Researcher: The target is a DUF465 domain-containing protein from Roseobacteraceae.

Target sequence: MKTSPKVSKFSLGINVARLRKSHRDLKSQIARELRRPAPCTLALQQLKRRRLQIKDEIARCLDRLRRLEASSTLPPHMA

Starting antibody Fv, with heavy (HC) and light (LC) chains each numbered sequentially: VH: EVKLVESGPELKKPGETVKISCKASGFTFNDGNFNWVKQAPGKGLKWMGWIAVEPPQPTYADDFKGRFAFSLETSASTAYLQINNLKNEDTATYFCARPDSKGTYKMYWGQGTTLTVSS VL: DIVMTQAPATLSVTPGDRVSLSCRASQSIVILVYWYQQKSHESPRLLLKYAEIKASGIPSRFSGSGSGSDFTLTINSVEPEDVGMYYCQNKMTEPKTFGGGTKLEIK

Predicted starting complex, target first:
Amino acid sequence: MKTSPKVSKFSLGINVARLRKSHRDLKSQIARELRRPAPCTLALQQLKRRRLQIKDEIARCLDRLRRLEASSTLPPHMA
Amino acid sequence: EVKLVESGPELKKPGETVKISCKASGFTFNDGNFNWVKQAPGKGLKWMGWIAVEPPQPTYADDFKGRFAFSLETSASTAYLQINNLKNEDTATYFCARPDSKGTYKMYWGQGTTLTVSS
Amino acid sequence: DIVMTQAPATLSVTPGDRVSLSCRASQSIVILVYWYQQKSHESPRLLLKYAEIKASGIPSRFSGSGSGSDFTLTINSVEPEDVGMYYCQNKMTEPKTFGGGTKLEIK
């Protein structure tokens, strides 16, 4: 019998929304840096690395949401 | 491959009963859920409710509590929608739908069952 | 119950146009919104999950945005095959209500 922690669609949704905002902000920063006459290679590398980290975290949260929506509705403590 | 096939069109009179089937193929029929959606002629989509597969437990939207029953026949990989005491307003197309639980962002829909209720 | 309000009711466009369809929830559903396309005489087809995630096989011209109570479906360059009805659906709470729909048609 698998019991799930108290993780809600609400809390996962909030996390995804926050991470998506950060991801959009990083995309804007990268785009702005690329338009400069002499873009800084180190700054771009750091921004792109951070963006990938956030993308991976978003993917993990969305996978948890998908599993919650697909799972049985029977609460574990009531089995 | 993976699909939902609904039973054929139904022509009924008020007061009768209908049972619409939704046969799933290509699925592992041991978890997940089925949703039922009504669409009256020329109208939008209306969520009727859903039934979890394991354990089989239905949930109905308020407008569909009473005359409507969702059920499953696990051995036949089939979900059912039964409508009792049919009324003219039950005339609609009824869809079954099921989200893919396996990491593809897909949703499977039956082709729809047209029900006509007329006196 | 959460009411999903879609606007405009009808959108008449020329192929190649960029269009945006609005969906507003009566209370926050965070990102738990799905979008569907329904062509004439067909079953609905899932376009987007969680406000922004394209379903399998959905063309790149479709995208979604929003969180909280305001959501947008954008078609970057409309094609004639995009004619049909578009619905949003609340997935946060039960009942999982649909919006009234937006009809997309070609001028």

Modeller: All structures and binding outcomes here come from prediction, and none from laboratory measurement.

Researcher: The first trial is HC A52N, in CDR-H2. True or false: predicted binding is now worse than in the starting design.

Modeller: False; it is predicted to bind better, and becomes the incumbent. Alanine only grazes T73, in the loop after a target helix. The longer asparagine rests against it, which may explain the gain.

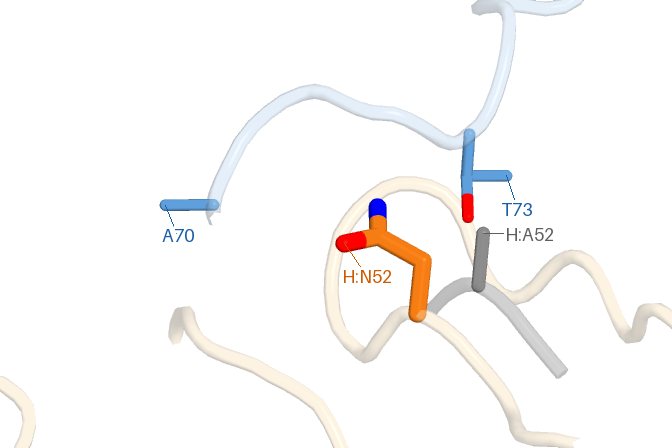
HC A52N near target A70 and T73, with the old side chain gray, the new one orange and target residues blue. Each close-up shows one of several predicted models, with close polar atoms joined by dashes; the description keeps to bonds found in a majority of the models.

Researcher: Can HC P55T, Q57E and G103D with LC I53V be regarded as beneficial?

Modeller: No, together they are inconsequential in the prediction. HC 55 loses its packing on target P75, HC 103 no longer brushes target R66, and HC 57 makes no lasting contact either way. LC V53 only skims target R20 and L62, where isoleucine lay against L62. New contacts, HC T104 against target R66 and a salt bridge from LC E52 to target R24, may compensate.

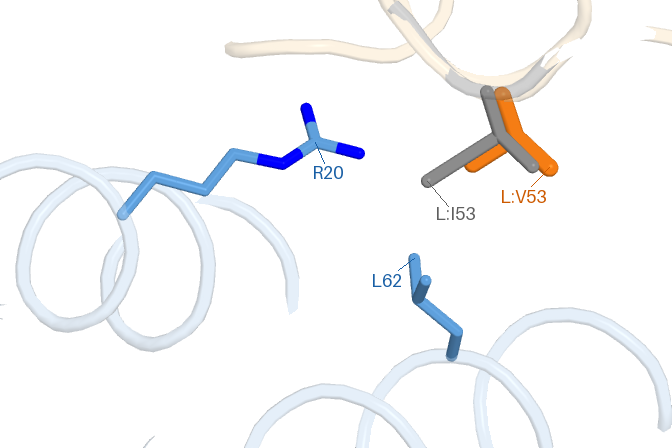
LC I53V beside target R20 and L62.

Researcher: Before I order LC M92L, in CDR-L3, does it hurt predicted binding?

Modeller: No, it's essentially neutral, so the incumbent stays. Leucine covers target K9 and F10 as methionine does, though the backbone hydrogen bond to K9 drops out. Either hydrophobic side chain seems to suit this patch.

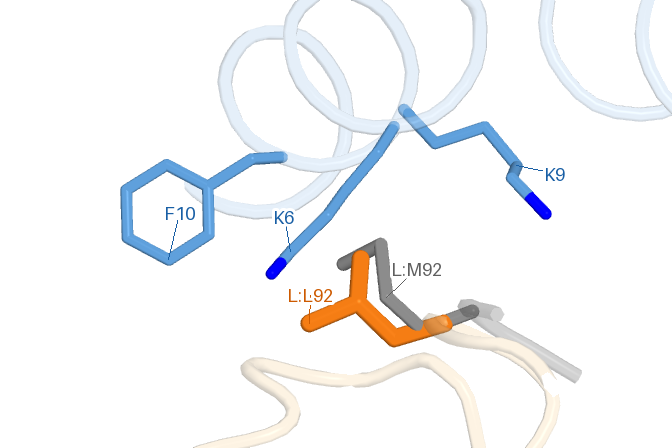
LC M92L with target K6, K9 and F10.

Researcher: Does LC T93V, next door, make the association less stable?

Modeller: No, modelled stability is about the same. Neither residue keeps in contact with the target, so exchanging a hydroxyl for a methyl probably matters little. The contact between HC N52 and target T73 also disappears, at no evident cost.

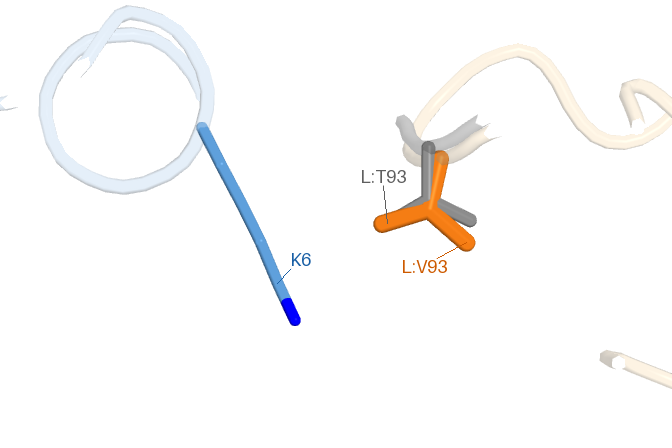
LC T93V near target K6.

Researcher: Describe the change in predicted affinity from LC Y50Q, in CDR-L2.

Modeller: Predicted affinity falls. Tyrosine lies against target L62, L65 and E69, and hydrogen-bonds to E69 and the backbone of R66, while its own backbone bonds to R20. Glutamine keeps much of this but loses the packing on E69 and the bond to R66. Despite new target contacts from LC I31 and L32, it apparently cannot replace a broad ring tipped with a hydroxyl.

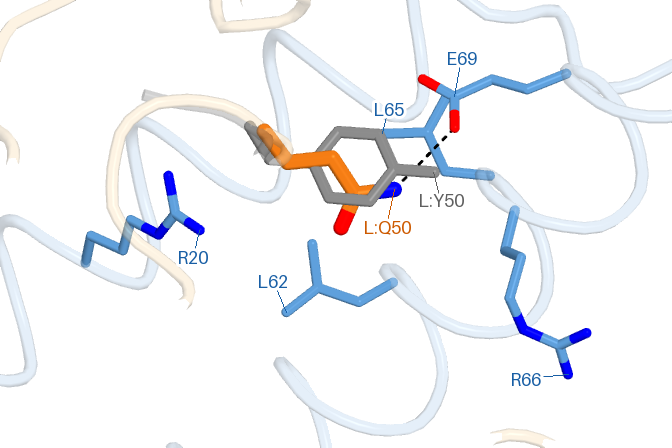
LC Y50Q among target R20, L62, L65, R66 and E69.

Researcher: True or false: with HC G103L, in CDR-H3, the design is expected to bind less well than the incumbent.

Modeller: False; it is expected to bind just as well. Leucine, like glycine, only brushes target R66, so its bulk seems to find little to cover. Nearby, HC S101 gains a backbone hydrogen bond to that arginine, while HC N52 slips off target T73.

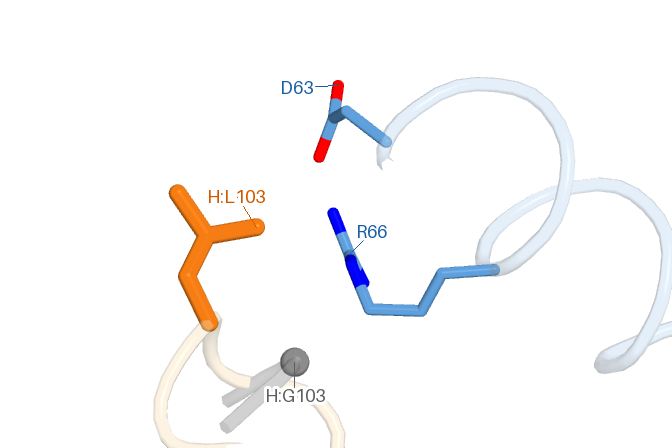
HC G103L near target D63 and R66.

Researcher: Can HC G103R be regarded as beneficial for engaging the target?

Modeller: No, it is predicted to be inconsequential, and glycine stays. Arginine reaches past glycine's faint contact with target R66 to form a salt bridge with target D63. Such pairs can earn little when exposed to water, which may be the case here.

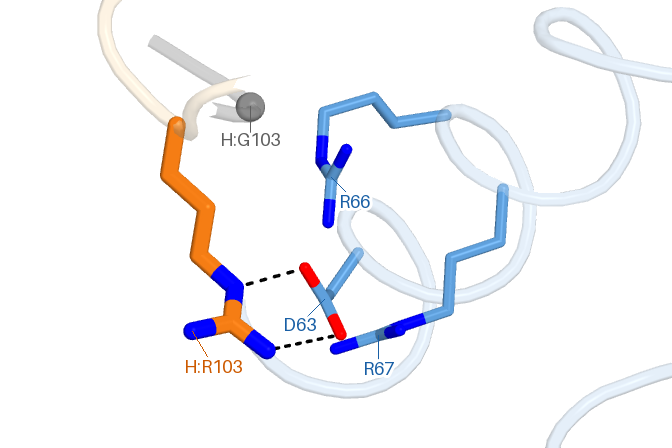
HC G103R with target D63, R66 and R67.

Researcher: Before LC V30I, in CDR-L1, goes on the order sheet, does it hurt binding?

Modeller: Yes, predicted binding suffers. Both residues sit on target F10, G13 and I14, so the contacts alone don't explain it. Target G13 has no side chain and lets the binder approach the helix closely; an extra carbon may crowd that fit.

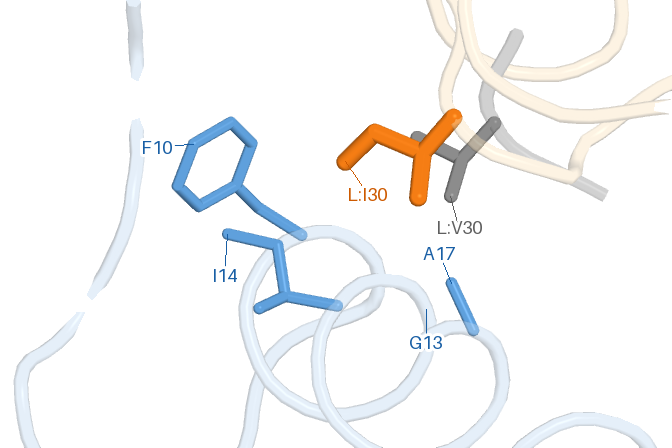
LC V30I against target F10, G13, I14 and A17.

Researcher: Does HC Y105H with LC V30L, Y34N and Y50D make the association less stable?

Modeller: Yes, it is predicted to be far less stable, with no reliable binding arrangement to inspect. In the incumbent, HC Y105 grazes target L62, LC V30 occupies the patch around target G13, and LC Y34 and Y50 both hydrogen-bond to target E69. Losing those LC tyrosines and putting aspartate near that glutamate are plausible causes, but no substitution can be singled out.

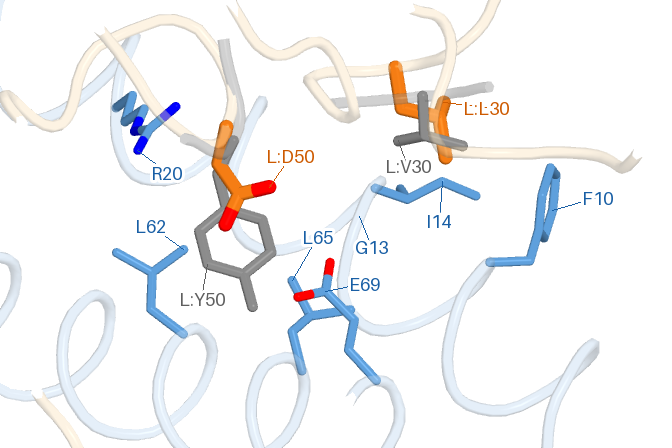
LC Y50D and V30L with target F10, G13, I14, R20, L62, L65 and E69.

Researcher: Describe what LC V30A does to predicted affinity.

Modeller: It rises, making this the new incumbent. Alanine still meets target F10, G13 and I14. LC S28 now reaches target F10 and HC W50 reaches target S71, although HC N52 loses target T73. Taken with the isoleucine result, this suggests that a smaller side chain lets the loop settle better against the helix.

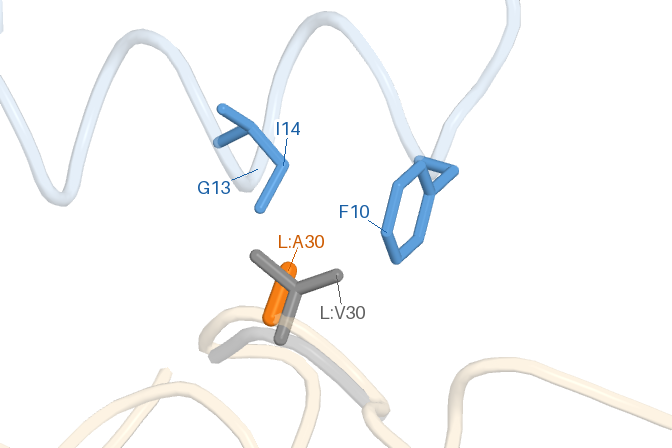
LC V30A against target F10, G13 and I14.

Researcher: True or false: LC L32M, in the same loop, weakens predicted binding.

Modeller: False; the prediction is about level, and leucine stays. Methionine keeps leucine's contact with target L65 and extends to E69, while HC W50 loses target S71. The extra reach brings no evident benefit.

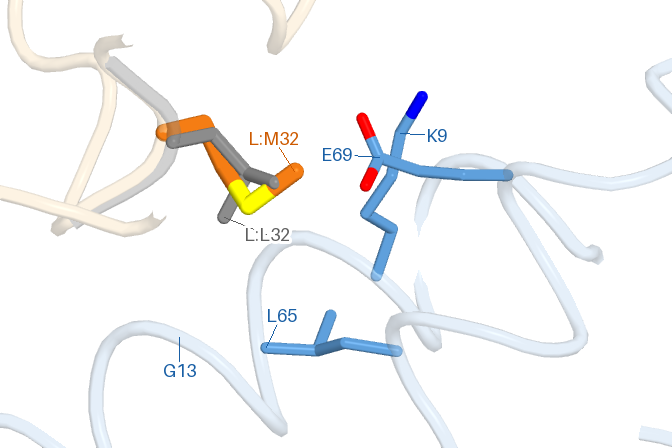
LC L32M near target K9, G13, L65 and E69.

Researcher: Can LC I53L, in CDR-L2, be considered beneficial?

Modeller: No, it makes little difference to modelled binding. Isoleucine rests on target L62, whereas leucine only skims L62 and R20. LC L32 and HC W50 also lose target contacts, while LC E52 pairs with target R24. Close packing at LC 53 looks dispensable.

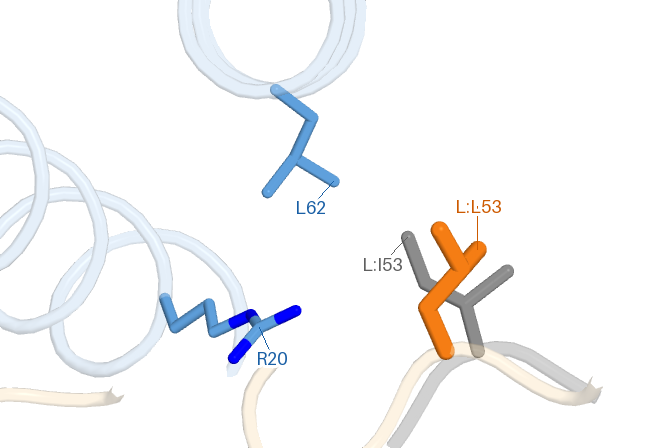
LC I53L beside target R20 and L62.

Researcher: Before I order HC Y105D with LC I53T, M92L and K96F, does that set hurt binding?

Modeller: No, it is predicted to help, and the whole set enters the incumbent. HC D105 forms a salt bridge with target R66, where tyrosine had no lasting contact. LC T53 trades packing on target L62 for a hydrogen bond to R20. LC L92 keeps methionine's contacts with target K9 and F10 and adds K6. LC F96 grazes target K9, where lysine made no stable contact. Elsewhere, HC N52 hydrogen-bonds to target T73.

Adding an acid and removing a lysine plausibly suits this basic surface. Still, no substitution earns the credit individually, and LC M92L alone was neutral earlier.

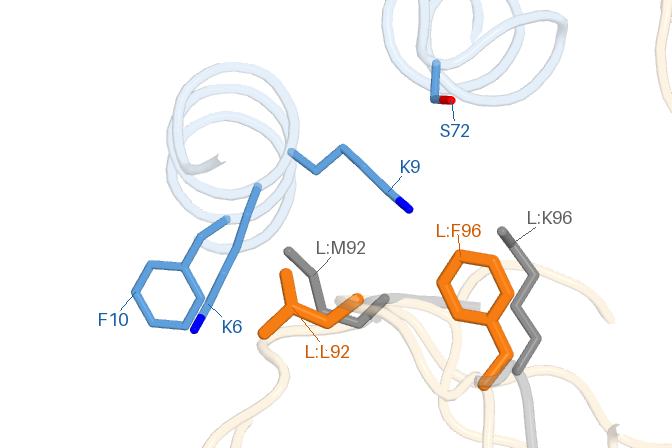
LC M92L and K96F with target K6, K9, F10 and S72.

Researcher: Does LC T53V make the association less stable?

Modeller: No, predicted stability is about the same, so threonine stays. Valine has a similar shape but no hydroxyl: it loses the hydrogen bond to target R20 and only brushes R20, L62 and R66. That bond therefore seems unlikely to account for the previous gain.

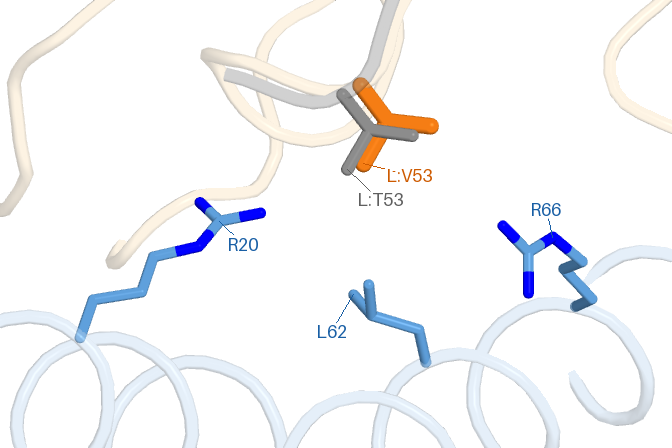
LC T53V near target R20, L62 and R66.

Researcher: Describe the change in predicted affinity from LC S28E, A30K, Y34R and F96V together.

Modeller: It falls steeply, and no trustworthy pose emerges. In the incumbent, LC S28 and A30 lie against target F10, LC Y34 bonds to target E69, and LC F96 grazes target K9. Lysine may be too large for the snug site at LC 30, and arginine may fit poorly in tyrosine's place, but the individual effects cannot be separated.

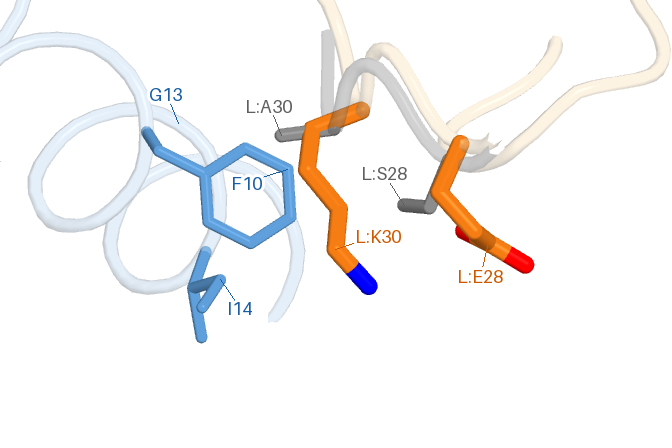
LC A30K and S28E with target F10, G13 and I14.

Researcher: Which design is best overall?

Modeller: The one with HC A52N and Y105D plus LC V30A, I53T, M92L and K96F. It is predicted to bind far better than the start, with a confidently modelled interface.

Final sequence: VH: EVKLVESGPELKKPGETVKISCKASGFTFNDGNFNWVKQAPGKGLKWMGWINVEPPQPTYADDFKGRFAFSLETSASTAYLQINNLKNEDTATYFCARPDSKGTDKMYWGQGTTLTVSS VL: DIVMTQAPATLSVTPGDRVSLSCRASQSIAILVYWYQQKSHESPRLLLKYAETKASGIPSRFSGSGSGSDFTLTINSVEPEDVGMYYCQNKLTEPFTFGGGTKLEIK

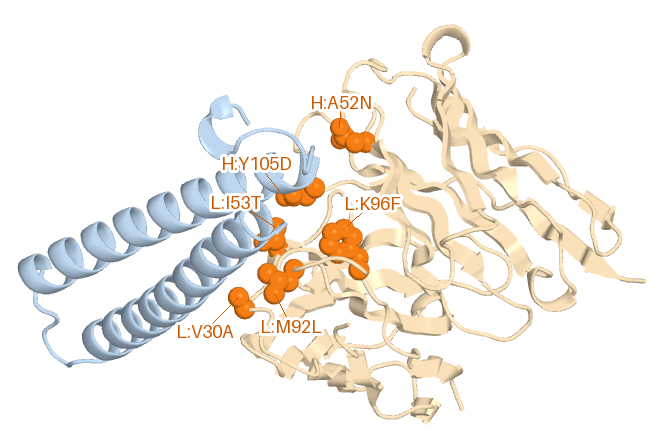
The whole final complex, with the target pale blue, the binder pale orange and side chains that differ from the start as orange spheres.

Researcher: What does this target want from a binder?

Modeller: The predictions favor an interface carried mainly by the light chain. On one target helix, they favor small LC A30 against F10, G13 and I14, with hydrophobic LC I31 on G13, V16 and A17, and leucine or methionine at LC 92 over K9 and F10. On the other, they favor tyrosine at LC 50 across L62, L65, R66 and E69, with LC Y34 also bonding to E69.

Around that core, the best model pairs acids with target arginines, LC E52 with R20 and R24 and HC D105 with R66, though neither acid is tested alone. Asparagine is favored over alanine at HC 52, even though its contact with target T73 comes and goes. HC 103 and LC 32, 53 and 93 tolerate the alternatives tried.

The predictions argue against extra bulk at LC 30 and against giving up the ring at LC 50. They also suggest caution in replacing LC Y34, which changes in both sets that lose a reliable pose.